Antibody Fv variants against an alphaproteobacterial carrier domain-containing protein

A loop phenylalanine is the most distinctive residue of this site, which combines small polar side chains with a hydrophobic helical surface. The target is a carrier domain-containing protein from Alphaproteobacteria, possibly a single domain of it. All structures and binding outcomes described here are computed, not measured.

Target sequence: MKLNEDTLLSYLHETLSVSDVRVESTLFSSGLLDSVSMVNLLTFIEQAGGMVIRAEDVTLQNFDTPARILRFVEAAA

Starting Fv: VH: QVQLQQWGAGLLKPSETLSLTCAVYGGSITGGFWSWIRQPPGKGLEWIGEIYTVGITLYNPSLKSRVTMSVDTSKNQFSLKVSSVTAADTAVYFCARLSGEYSALDVWGKGTTVTVSS VL: QSVLTQPPSASGTPGQRVSISCSGSSSNIGNHYVWWYQQLPGTAPKLLIFQNNKRPSGVPDRFSGSKSGTSASLAISGLRSEDEADYYCAAQESSDFRAVFGTGTKVTVL

Numbering is sequential along each chain. Antibody residues are marked VH or VL, and all others belong to the target. Each mutant is built on and compared with the reference, the best design so far, initially the starting Fv.

(1) VH L98K puts a lysine in CDR-H3, where leucine rests against target V36. The change seems to diminish predicted affinity and is not kept. The mutant has no reliable modelled pose, but a charged side chain is probably a poor partner for the nonpolar valine.

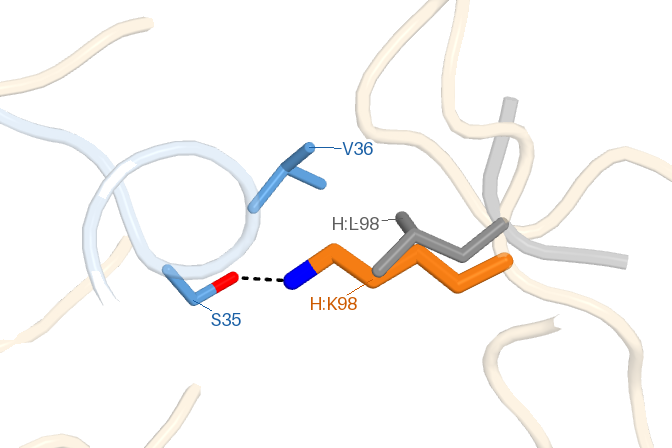
VH L98K near target S35 and V36, with the old side chain in gray, the new one in orange and target residues in blue. The close-ups each come from a single predicted structure, whose polar contacts are dashed; the text counts only contacts that most of the models share.

(2) VH F33R replaces a CDR-H1 phenylalanine that lies against target V36 and V39. Predicted binding is greatly weakened relative to the reference. The new contacts are uncertain, although arginine likely removes a flat hydrophobic cover from the two valines and leaves a charge beside them.

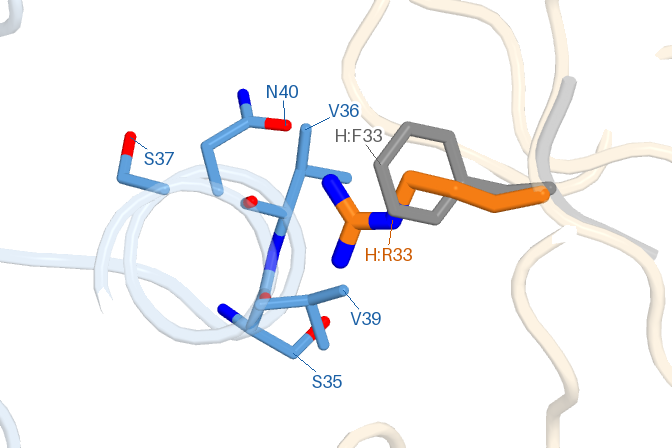
VH F33R, overlaid on the reference pose, with target residues including V36, V39 and N40.

(3) VH S103H enlarges a CDR-H3 serine that hydrogen-bonds to target D34. Carrying this change, the modelled complex appears more stable, and the mutant becomes the reference. Histidine keeps the hydrogen bond and also packs against D34 and V36. Its ring probably helps by adding contact surface while still providing a polar partner for the aspartate.

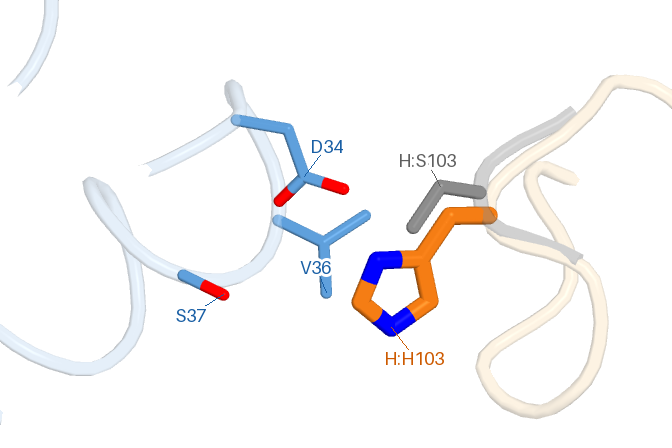
VH S103H with target D34, V36 and S37.

(4) VH L58S shortens a CDR-H2 leucine that contacts target S35 and V39. The change seems to diminish predicted affinity sharply and is set aside. No dependable pose emerges. A small, polar serine presumably cannot replace the leucine's packing against the helix.

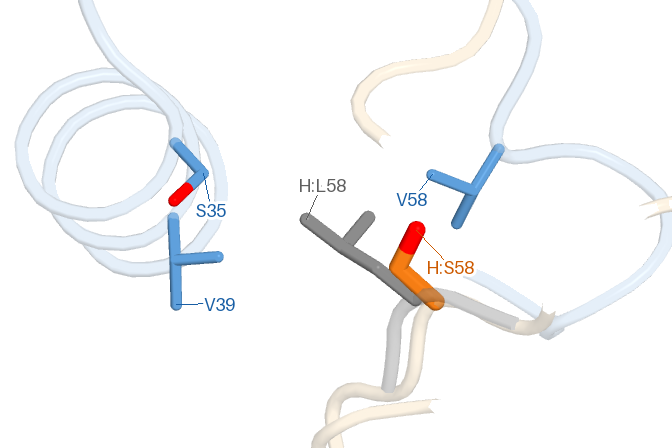
VH L58S, overlaid on the reference pose, with target S35, V39 and V58.

(5) VL Q92Y replaces a CDR-L3 glutamine that touches target F28, D34 and S35 and hydrogen-bonds to both the backbone and side chain of S35. Binding is predicted to be far weaker than in the reference. The mutant cannot be placed with confidence, but a bulky, rigid ring is unlikely to reproduce the amide's paired hydrogen bonds.

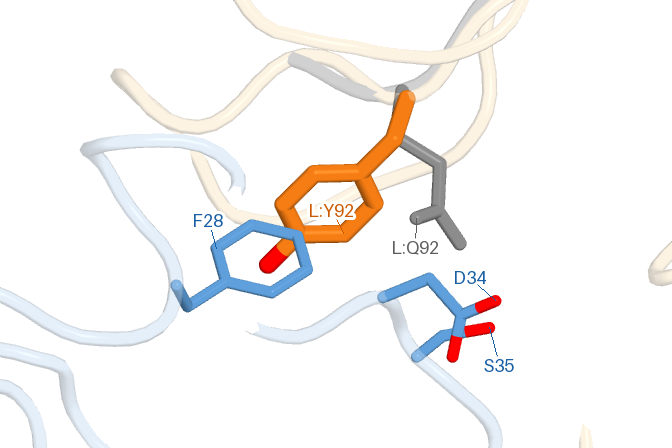
VL Q92Y, overlaid on the reference pose, with target F28, D34 and S35.

(6) VL Q92S puts a small polar residue in place of the same glutamine, with its two bonds to target S35. With serine, the modelled complex appears far less stable than the reference, and its geometry is unresolved. Taken with the tyrosine result, this suggests that a hydroxyl is not enough and that glutamine's reach and shape matter.

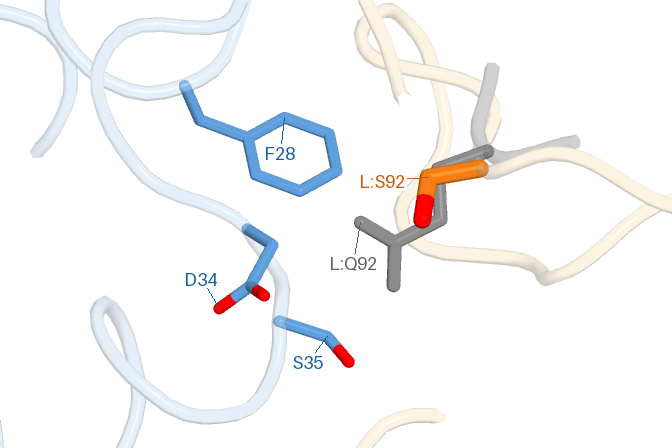
VL Q92S, overlaid on the reference pose, with target F28, D34 and S35.

(7) VH L58V substitutes a shorter hydrophobic residue for the leucine against target S35 and V39. The change seems to lower predicted affinity and is not kept. Valine makes no consistent target contact, and VH E50 loses its hydrogen bond to S35, although VL H32 gains one to the F28 backbone. The penalty is milder than with serine, suggesting that both length and nonpolar character count.

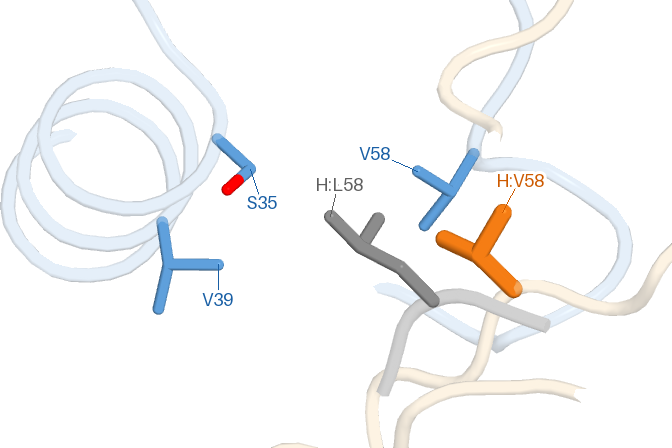
VH L58V with target S35, V39 and V58.

(8) VL H32Y places a larger ring in CDR-L1, where histidine leans on target F28. Predicted binding is much weakened relative to the reference. Tyrosine may fit poorly beside the target loop, but there is no trustworthy pose to confirm this.

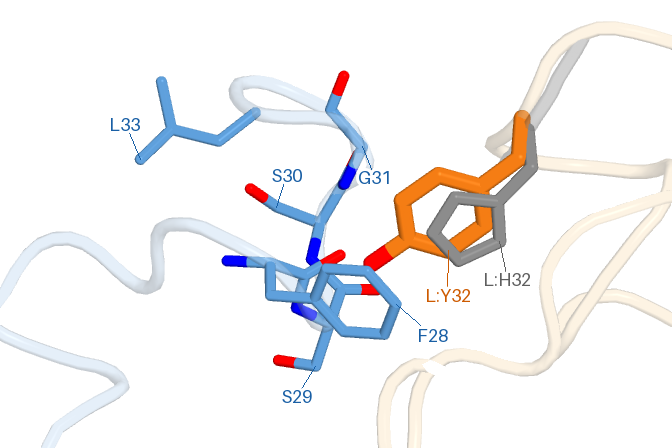
VL H32Y, overlaid on the reference pose, with target F28, S29, S30, G31 and L33.

(9) VH F33Y adds a hydroxyl to the ring that covers target V36 and V39. Carrying this change, the modelled complex appears more stable, and the mutant, which retains VH S103H, becomes the reference. Tyrosine preserves both valine contacts and adds packing and a hydrogen bond with N40. Unlike arginine, it likely supplies a polar tip without sacrificing the aromatic face.

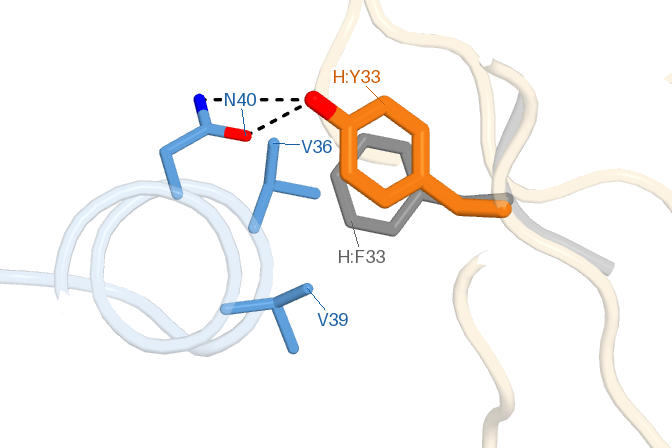
VH F33Y with target V36, V39 and N40.

(10) VL H32Y again replaces the histidine against target F28, now with VH F33Y present. The change seems to diminish predicted affinity greatly, and histidine stays. Tyrosine hydrogen-bonds to the backbones of F28 and L33 and contacts G31, L33 and D34. However, VL N31 shifts its packing from S30 to G31, VL Q92 loses contact with F28, and VL S94 loses its bond to the S29 backbone. The larger ring apparently disturbs its neighbours more than its own contacts can repay.

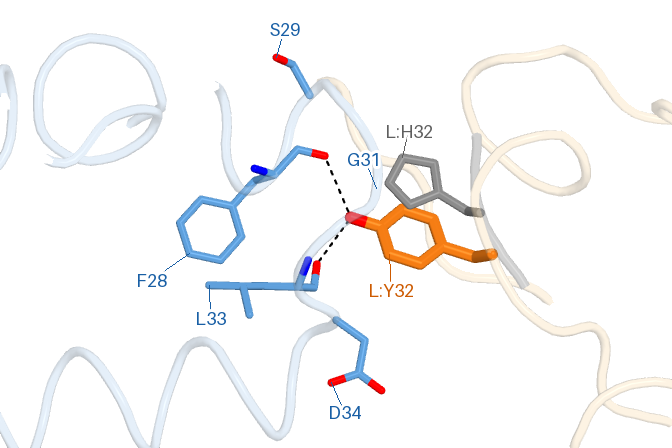
VL H32Y with target F28, S29, G31, L33 and D34.

(11) VH I56A trims a CDR-H2 isoleucine that spans target V39, L42 and E46. Binding is predicted to fall far below that of the reference. Alanine retains only the L42 contact, while its backbone forms a hydrogen bond to T43. That bond probably cannot compensate for the packing lost along the helix.

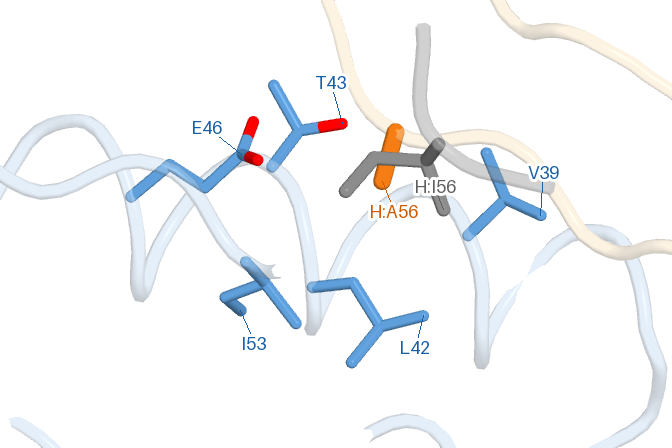
VH I56A with target V39, L42, T43, E46 and I53.

(12) VL E93D shortens a CDR-L3 glutamate that only grazes target F28. With aspartate, the modelled complex appears more stable, and the change joins the reference. The residue itself remains peripheral, but elsewhere VH Y59 now contacts A55, and VL H32 and VL D96 hydrogen-bond to the backbones of F28 and L60, respectively. Its own contacts do not explain the gain, which may reflect a subtle adjustment of the loop.

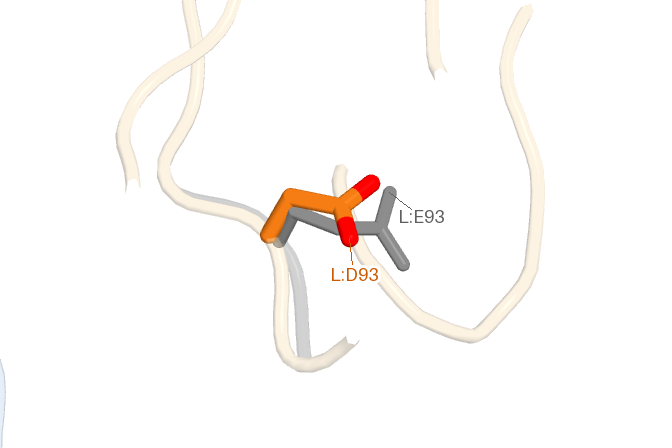
VL E93D, with no target residue close enough to be drawn.

(13) VL F97V replaces a CDR-L3 phenylalanine seated among target F28, M38, V58, T59, L60 and F63. The change seems to reduce predicted affinity severely and is dropped. No clear binding mode is obtained. Valine, though hydrophobic, is probably too small to fill this largely nonpolar pocket.

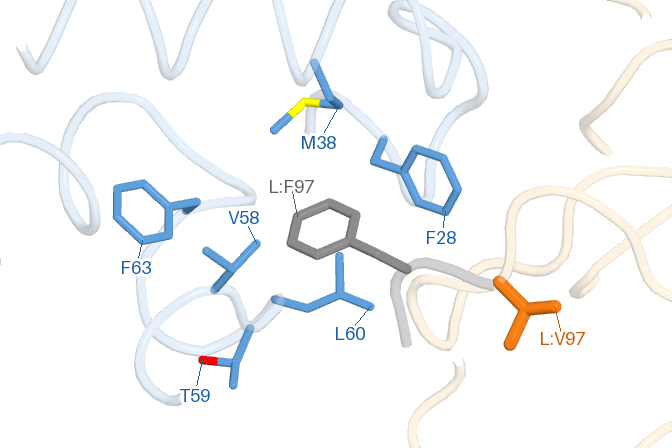
VL F97V, overlaid on the reference pose, with target F28, M38, V58, T59, L60 and F63.

(14) VL Q92K introduces a positive charge at the glutamine that contacts target F28, D34 and S35. Predicted binding is greatly weakened relative to the reference, and the pose is uncertain. The nearby acidic D34 does not appear to rescue lysine. All three substitutions here are consistent with a need for an amide that can engage S35 twice.

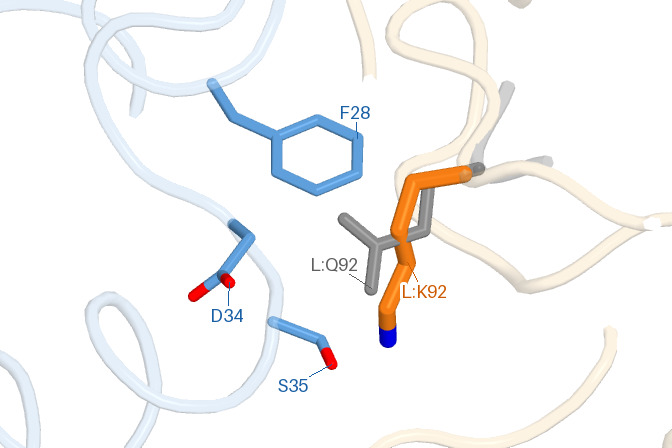
VL Q92K, overlaid on the reference pose, with target F28, D34 and S35.

(15) VL R98A removes a CDR-L3 arginine that has only marginal contact with target F28. Carrying this change, the modelled complex appears about as stable as the reference, which is retained. Alanine is similarly peripheral, and VL H32 loses its bond to the F28 backbone at no evident cost. The arginine likely contributes little to the interface.

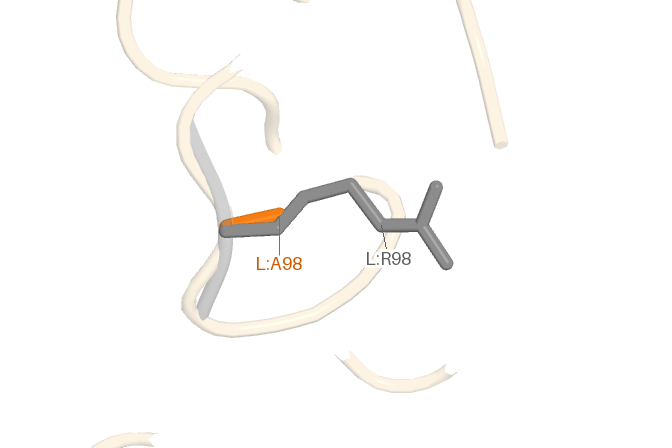
VL R98A, with no target residue near enough to be shown.

(16) VH V54T places a polar residue of similar shape at a CDR-H2 valine that just brushes target T43. The change seems to leave predicted affinity essentially intact and is not carried forward. Threonine also scarcely reaches T43, although VH I56 gains a contact with that target residue. This edge position probably has little preference between a methyl and a hydroxyl.

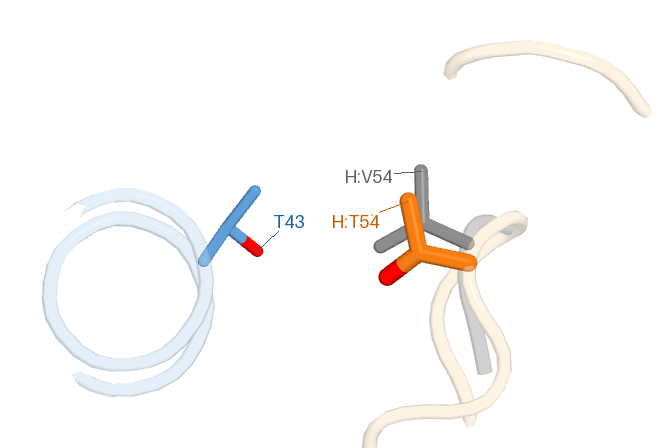
VH V54T with target T43.

The best design overall is mutant 12, which combines VH S103H, VH F33Y and VL E93D. Its predicted binding is far better than that of the starting Fv, and its interface is modelled with confidence.

Final Fv: VH: QVQLQQWGAGLLKPSETLSLTCAVYGGSITGGYWSWIRQPPGKGLEWIGEIYTVGITLYNPSLKSRVTMSVDTSKNQFSLKVSSVTAADTAVYFCARLSGEYHALDVWGKGTTVTVSS VL: QSVLTQPPSASGTPGQRVSISCSGSSSNIGNHYVWWYQQLPGTAPKLLIFQNNKRPSGVPDRFSGSKSGTSASLAISGLRSEDEADYYCAAQDSSDFRAVFGTGTKVTVL

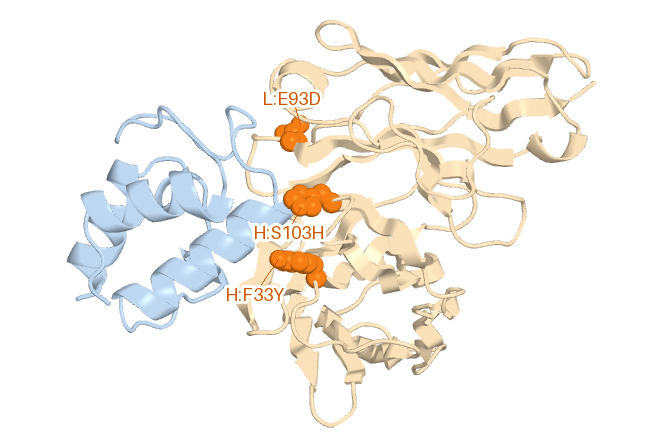
The final complex, with the target in pale blue, the Fv in pale orange and the side chains that differ from the start as orange spheres.

Against this target, the predictions favor hydrophobic side chains large enough to reach its nonpolar surfaces: VL F97 in the pocket around F28, M38 and L60, VH I56 and VH L58 around V39, and VH L98 against V36. They also favor rings that combine packing with a hydrogen bond, namely VH Y33 at N40 and VH H103 at D34. Between F28 and S35, fit appears to matter more than added contact, with glutamine preferred at VL 92 and histidine over tyrosine at VL 32. Aspartate is favored at VL 93, probably indirectly, while VH 54 and VL 98 tolerate the changes tried. The predictions argue against shrinking VH I56, VH L58 or VL F97, replacing VL Q92, or placing a positive charge against the target's valines at VH 33 or VH 98.